The target was an FeS-binding protein from a Chloroflexota bacterium, possibly a single domain of it, and the binder was a nanobody of 121 residues.

Target sequence: MAAERVKFTFPPDLVNTPVIYNMGKEFGVVTNIRRANLSHDRGWVILEVVGTPEAVEKSLSWAREQGVRVEPVGAETPS

Starting nanobody sequence: EVQLVESGGGLVQAGGFLRLSCELRGSTSGNYIMAWFRQAPGKEREFVAGMLMGGGEGEFVKGRFTISRDNAKSTVYLQMSSLKPEDTAIYFCARAHANYIGYPLSYYDYWGRGTQVTVSS

Modelled complex:
Amino acid sequence: MAAERVKFTFPPDLVNTPVIYNMGKEFGVVTNIRRANLSHDRGWVILEVVGTPEAVEKSLSWAREQGVRVEPVGAETPS
Amino acid sequence: EVQLVESGGGLVQAGGFLRLSCELRGSTSGNYIMAWFRQAPGKEREFVAGMLMGGGEGEFVKGRFTISRDNAKSTVYLQMSSLKPEDTAIYFCARAHANYIGYPLSYYDYWGRGTQVTVSS
Repeated sequence: MAAERVKFTFPPDLVNTPVIYNMGKEFGVVTNIRRANLSHDRGWVILEVVGTPEAVEKSLSWAREQGVRVEPVGAETPS
Repeated sequence: EVQLVESGGGLVQAGGFLRLSCELRGSTSGNYIMAWFRQAPGKEREFVAGMLMGGGEGEFVKGRFTISRDNAKSTVYLQMSSLKPEDTAIYFCARAHANYIGYPLSYYDYWGRGTQVTVSS
């Protein structure tokens, strides 16, 4: 199992669309929302996506195809 | 079964303060959202503020009110200050599953009965 921590940035047309719910349903990943900051026509969410490495990768690629900006969030500091 | 119980509404002078409370009663697990909406006479119900509950953190604020939480009591608070007559409305508490993050009314599956806030000039 893999866990990826990512930041989703939503364009205006997706803020009111249940992208995260659909992603979990379609790809069988577990999503855990950790932080959120939403306005009426934009916003971002930091979430963890957990599943097989293949399912996680496909789910993030799908989110990008929907128009969501998907950015990795550092879960570990190098030292 | 989930129930939402609002309190703290009432009549207040313009420039005044109110603190609304909403307690979620019943079983819940994982992360969820509690939010405040309001509906003035002749207007549609509109989002005021929301809060991520459970193991996450984050707030959704529209306008000048402040939202806070007490996770142990499954309670959110709406601090209303500098109240104006146009803030007069029924204020509703609502809950959504965390995977339905946003402002649409359809995301919220449990609603309180509402508490009246009346701001006199």

The site on the target comprised strand residues T31 to S39 and V45, helix residues I20 and Y21, and loop residues V15 to P18 and H40. Numbering ran sequentially along each chain, without an antibody numbering scheme. All structures and binding effects here were computed, and none was measured. Each variant was made from, and compared with, the running best. At first this was the starting nanobody, which could not be placed on the target with confidence.

For the variant combining E59S in CDR2 with N99F and Y107I in CDR3, predicted binding to the target probably deteriorated. It lost an acid and gained hydrophobic side chains, but like its parent it had no reliable placement, so no contacts could explain the difference.

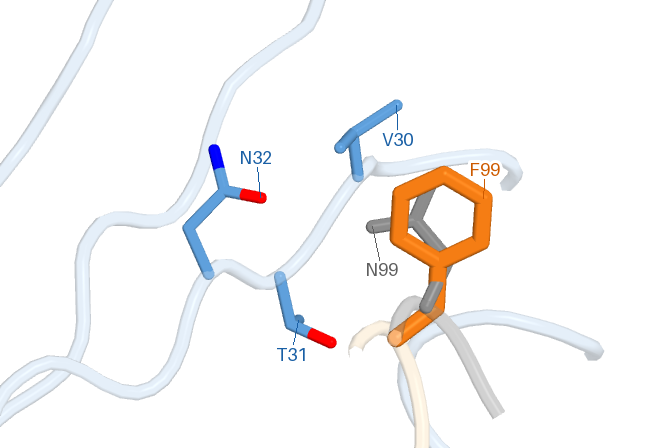
N99F near target T31 and N32, with the old binder laid onto the new pose, the old side chain gray, the new one orange and target residues blue. Here and below, any dashes link polar atoms that lie close in one sampled model; some don't hold up in repeat predictions, and the text doesn't count them.

In silico, G102R with Y103I lowered affinity for the target. These CDR3 mutations put a long cation in place of a flexible glycine and removed an aromatic ring. The binding mode remained uncertain, leaving the cause open.

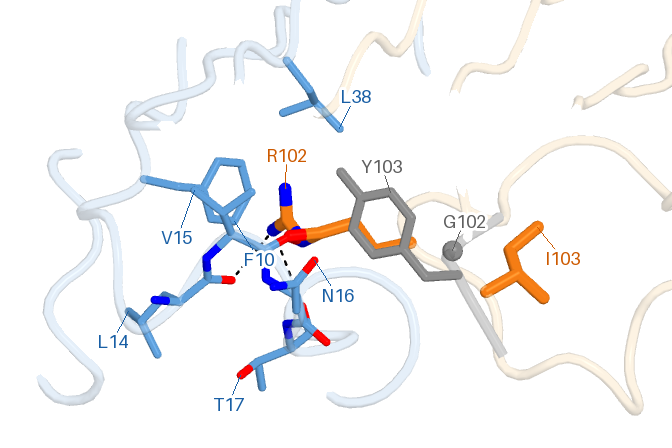
Y103I and G102R near target V15, N16 and L38, with the old binder laid onto the new pose.

Under the N99D, Y103F and Y107W variant, interaction with the target was predicted to be favoured. A definite pose emerged. Binder D99 lay against target I20 and Y21 and hydrogen-bonded to T31. Binder F103 nestled among target V15, L38, S39 and H40, while W107 covered N16, T17 and P18. A ring without a hydroxyl plausibly suited the valine and leucine, and a broad indole the proline-containing loop, but no mutation could be credited alone. This variant became the running best.

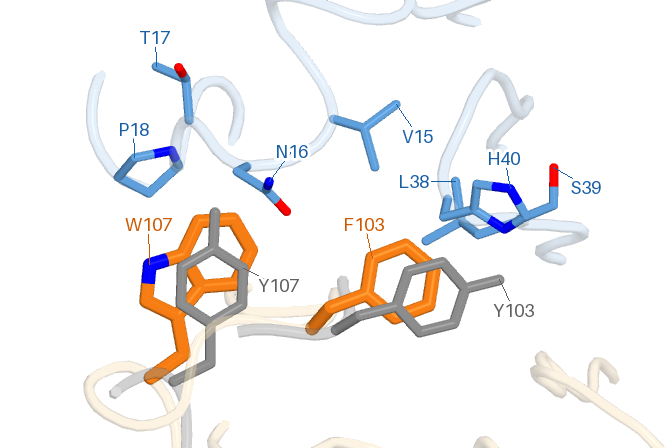
Y103F and Y107W with target V15 to P18 and L38 to H40.

According to the prediction, the D99Q, F103R and W107Y variant bound worse than the running best. All three newly established contact points had changed, and the pose became uncertain. Glutamine might have overreached target T31, arginine brought charge to V15 and L38, and tyrosine offered P18 a smaller ring.

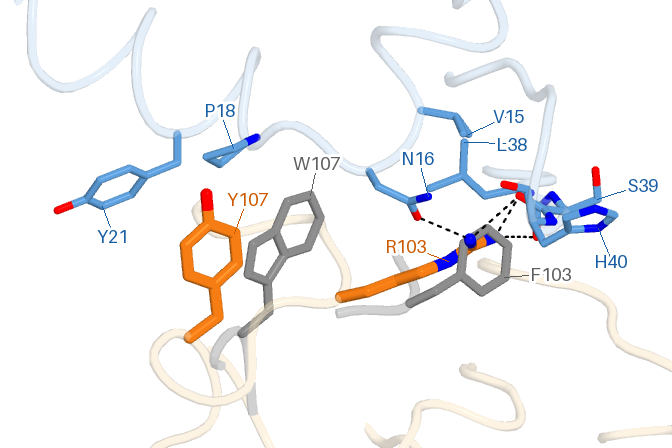
F103R and W107Y with target V15, P18, L38 and H40.

Modeling suggested that, upon G102S and F103K, the binder lost much of its affinity. Binder G102 had only grazed target L38, whereas F103 had made substantial contact there. No dependable pose survived. A charged, flexible lysine seemed a poor substitute for the ring, although serine might also have constrained the loop.

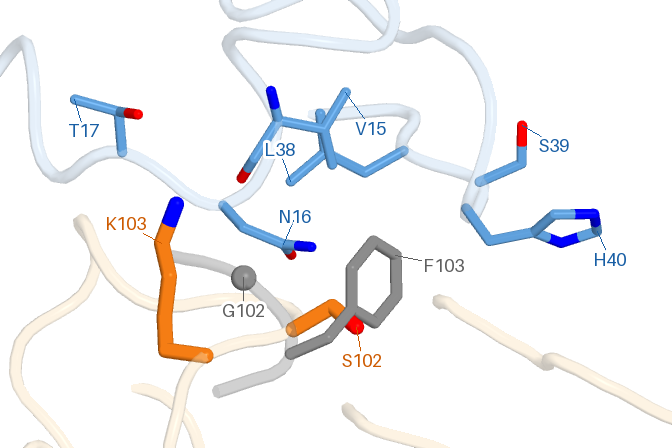
F103K and G102S near target V15, L38 and H40, with the variant laid onto the earlier design's pose.

For the F103P variant, predicted binding probably weakened. This single mutation was enough to unsettle the pose, showing that position 103 mattered in its own right. Proline is nonpolar but short, and it restricts the backbone, so it presumably could not span target V15, L38, S39 and H40 as phenylalanine had.

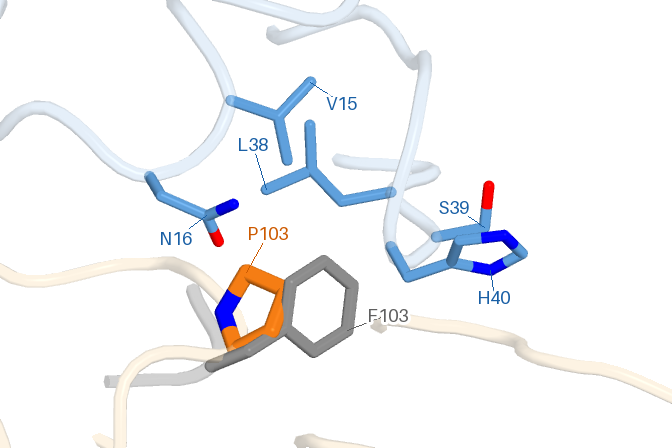
F103P with target V15, L38, S39 and H40.

In silico, G58R, E59D and F103H together lowered affinity sharply. In CDR2, G58 had brushed target A36, and E59 had brushed A36 and N37. The variant could no longer be placed securely. Histidine kept a ring at 103, though a smaller and more polar one, and the bulk added at 58 was another possible cause.

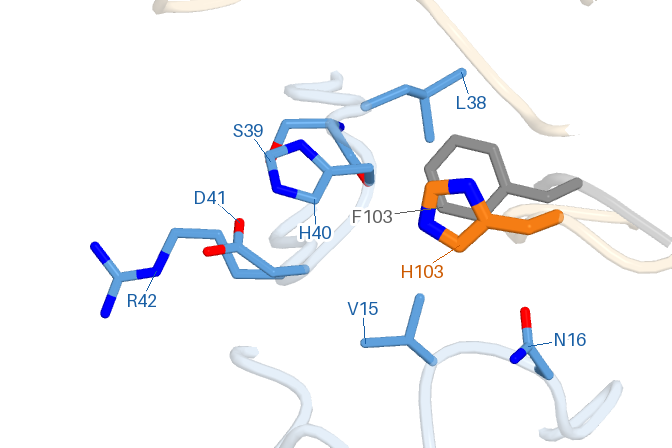
F103H with target V15, L38, S39 and H40.

Under the E57Q, D99R and W107E variant, interaction was predicted to be strongly disfavoured. Binder E57 had formed a backbone-to-backbone hydrogen bond with target R34, which glutamine could in principle keep. Suspicion for the loss of a defined pose therefore fell more on the long, oppositely charged arginine near target T31 and on the acid replacing the indole over P18.

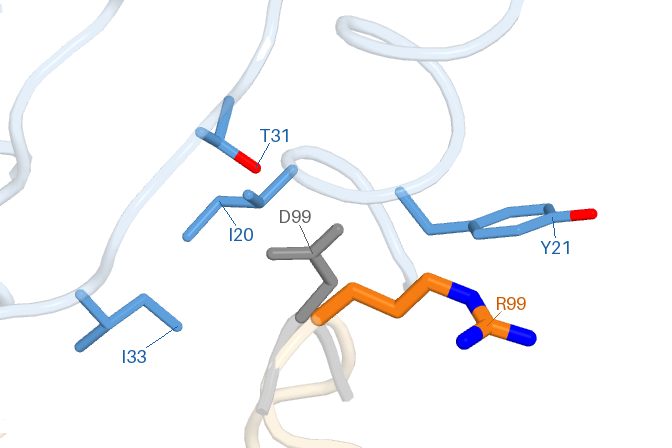
D99R with target I20, Y21, T31 and I33.

According to the prediction, the Y100L, F103S and W107M variant bound far worse than the running best. Binder Y100 had rested against target P18 and Y21. Three aromatic side chains left CDR3 at once, and no convincing pose remained. The loss of so much flat contact surface was a reasonable explanation, but the blame could not be divided.

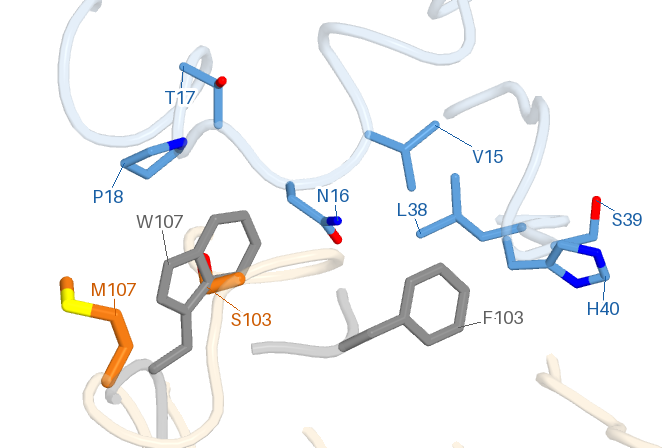
F103S and W107M near target V15, P18 and L38, with the variant laid onto the earlier design's pose.

Modeling suggested that, upon L52I, G56A and W107E, affinity fell steeply. Binder L52 had leaned on target I33, and G56 had just reached R34. The binding mode dissolved. Exchanging tryptophan for glutamate beside the target's N16 to P18 loop was the most drastic chemical change, although the subtler CDR2 mutations might have contributed.

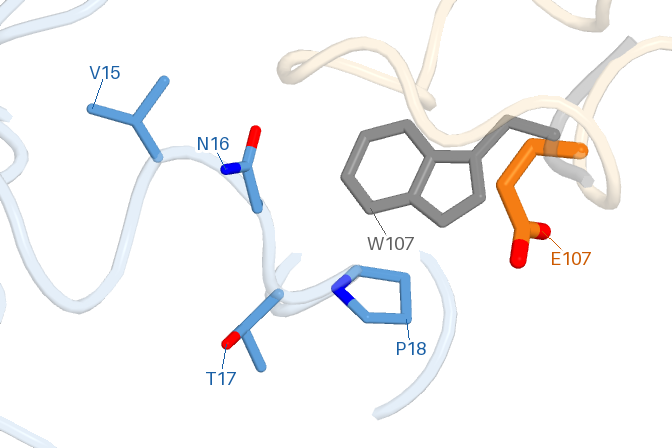
W107E near target N16, T17 and P18, with the variant laid onto the earlier design's pose.

For the Y100L and I101V variant, predicted binding probably improved. Binder L100 kept the contact with target Y21 but gave up that with P18. V101 stayed against target I33 and touched L38, where isoleucine had touched A36. Elsewhere, binder H97 met target Y21, and the backbone of G55 hydrogen-bonded to R34. The smaller hydrophobic side chains may together have let the loops settle more snugly. Evidently Y100L was tolerable when F103 and W107 were present. Both mutations were carried forward.

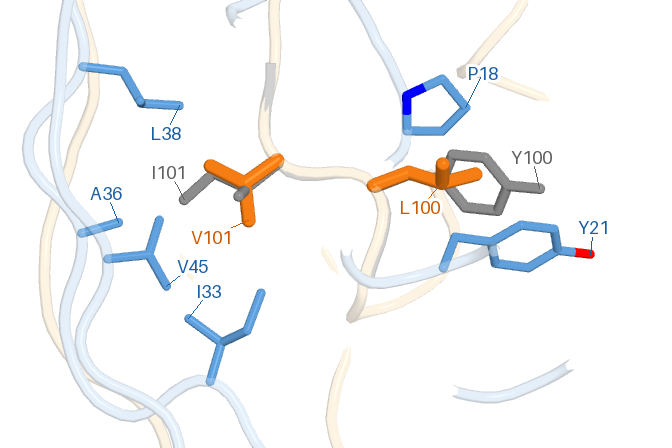
I101V and Y100L with target P18, Y21, I33, A36 and L38.

In silico, L52Y caused a large drop in affinity. Leucine had been sitting against target I33 and R35, and with tyrosine the pose was no longer trustworthy. Since nothing else had changed, the likely inference was that a long, rigid ring did not fit where CDR2 approached the target strand.

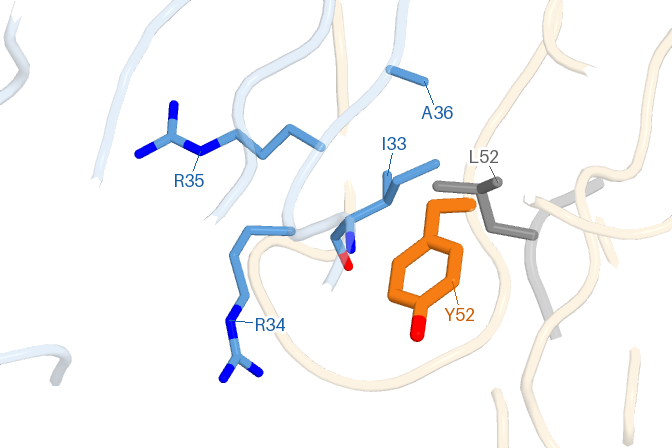
L52Y with target I33, R34, R35 and A36.

Under the G58L, D99Y and G102I variant, interaction was predicted to be heavily disfavoured. The binder glycines had lain just within reach of target A36 and L38, respectively, and D99 had supplied the hydrogen bond to T31. Every mutation added bulk, so crowding might explain why the nanobody found no clear placement.

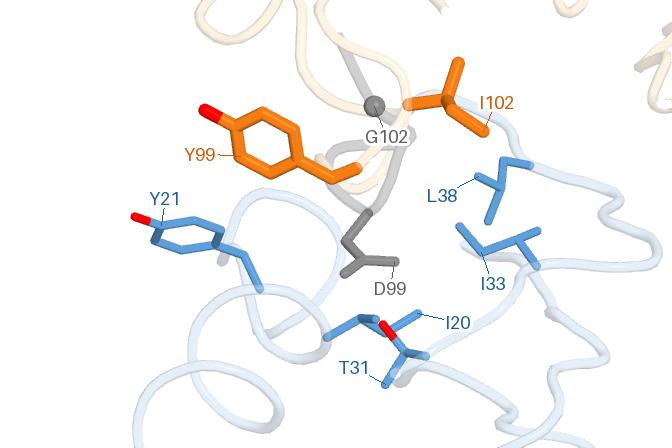
D99Y and G102I with target I20, Y21, T31 and L38.

According to the prediction, the E57P and W107A variant bound much worse than the running best. Binder E57 had by then added a salt bridge with target R35 to its backbone bond with R34. Proline has neither a charge nor a backbone NH, and alanine could cover little of target N16, T17 and P18. Either change could have accounted for the unresolved pose.

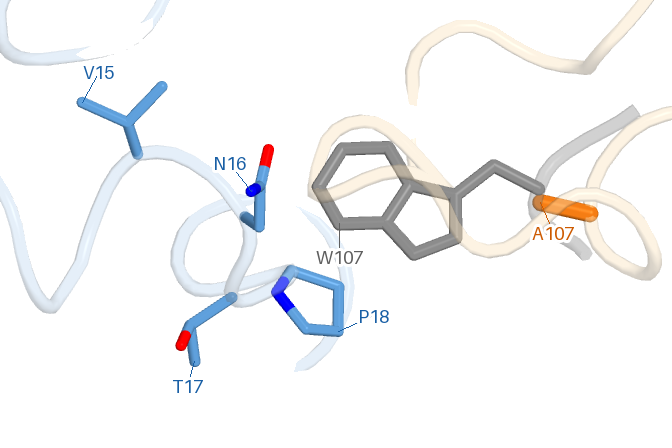
W107A near target N16, T17 and P18, with the variant laid onto the earlier design's pose.

Modeling suggested that, upon G55N, the binder retained about the same affinity. The backbone hydrogen bond from G55 to target R34 gave way to a glancing contact from asparagine. That bond thus appeared dispensable, but the mutation offered no advantage, and the running best kept its glycine.

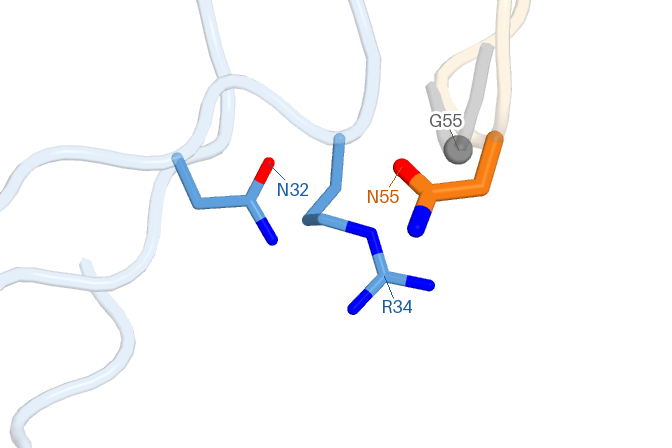
G55N with target N32 and R34.

For the M53W variant, predicted binding probably improved by a wide margin. Neither methionine nor tryptophan at this CDR2 position made steady contact with the target. However, binder framework residue F60 now lay against target A36 and formed a backbone-to-backbone hydrogen bond with L38. Tryptophan may have acted indirectly, shaping CDR2 so that the following segment lined up with the target strand, although the contacts did not establish how. This variant became the running best.

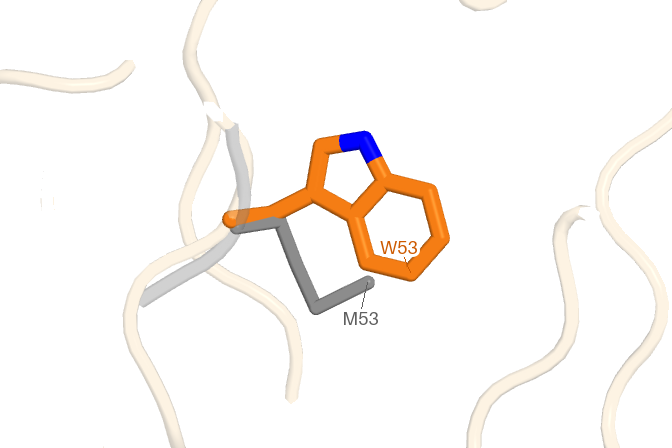
M53W, with no target residue close enough to be drawn.

In silico, H97I with L100W lowered affinity greatly. Here a pose persisted. Isoleucine at 97 lost the contact that histidine had made with target Y21, and binder D99 lost its contact with I20. W100 touched target P18 and Y21, both of which L100 was reaching in the running best. The larger ring thus gained no new partner and may have displaced its neighbours, though H97I could equally have been responsible.

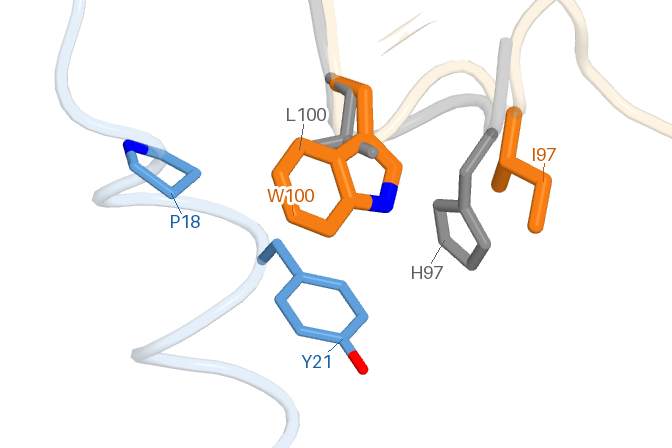
L100W and H97I with target P18 and Y21.

Under the F103L and W107A variant, interaction was predicted to be strongly disfavoured, and the pose again became indeterminate. Leucine preserved hydrophobic character near target V15 and L38 but lacked the flat ring, while alanine removed the cover over N16 to P18. Even with W53 present, the modelled interface did not withstand both changes.

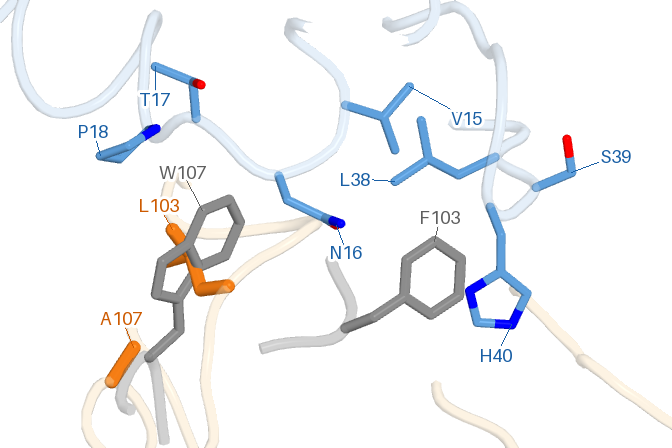
F103L and W107A near target V15, P18 and L38, with the variant laid onto the earlier design's pose.

The best design overall was the M53W variant, which also carried N99D, Y100L, I101V, Y103F and Y107W. It was predicted to bind far better than the start, with a confidently modelled interface.

Final nanobody sequence: EVQLVESGGGLVQAGGFLRLSCELRGSTSGNYIMAWFRQAPGKEREFVAGMLWGGGEGEFVKGRFTISRDNAKSTVYLQMSSLKPEDTAIYFCARAHADLVGFPLSWYDYWGRGTQVTVSS

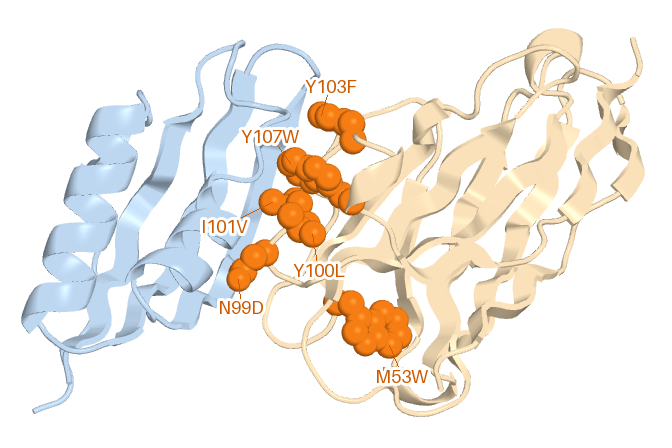
The whole final complex, with the target pale blue, the binder pale orange and side chains that differ from the start as orange spheres.

The predictions favoured a CDR3 built around phenylalanine at 103, facing target V15, L38, S39 and H40, and tryptophan at 107, covering N16 to P18 with P104 also touching N16. Between the target helix and strand they favoured a short hydrogen-bonding aspartate at 99 for T31, histidine at 97 beside Y21, and modest hydrophobic side chains: leucine at 100 for P18 and Y21, and valine at 101 for I33 and L38. Most of these preferences rested on combined mutations.

Along the target strand, they favoured leucine at 52 against I33 and R35, backbone pairing of binder E57 with R34 and of F60 with L38, and tryptophan at 53, despite its lack of steady target contact. The clearest things to avoid were tyrosine at 52 and proline at 103. With less certainty, the predictions also argued against charged, polar or smaller replacements at 103 and 107, longer side chains at 99, proline at 57, added bulk at glycines 58 and 102, and the pairing of H97I with L100W.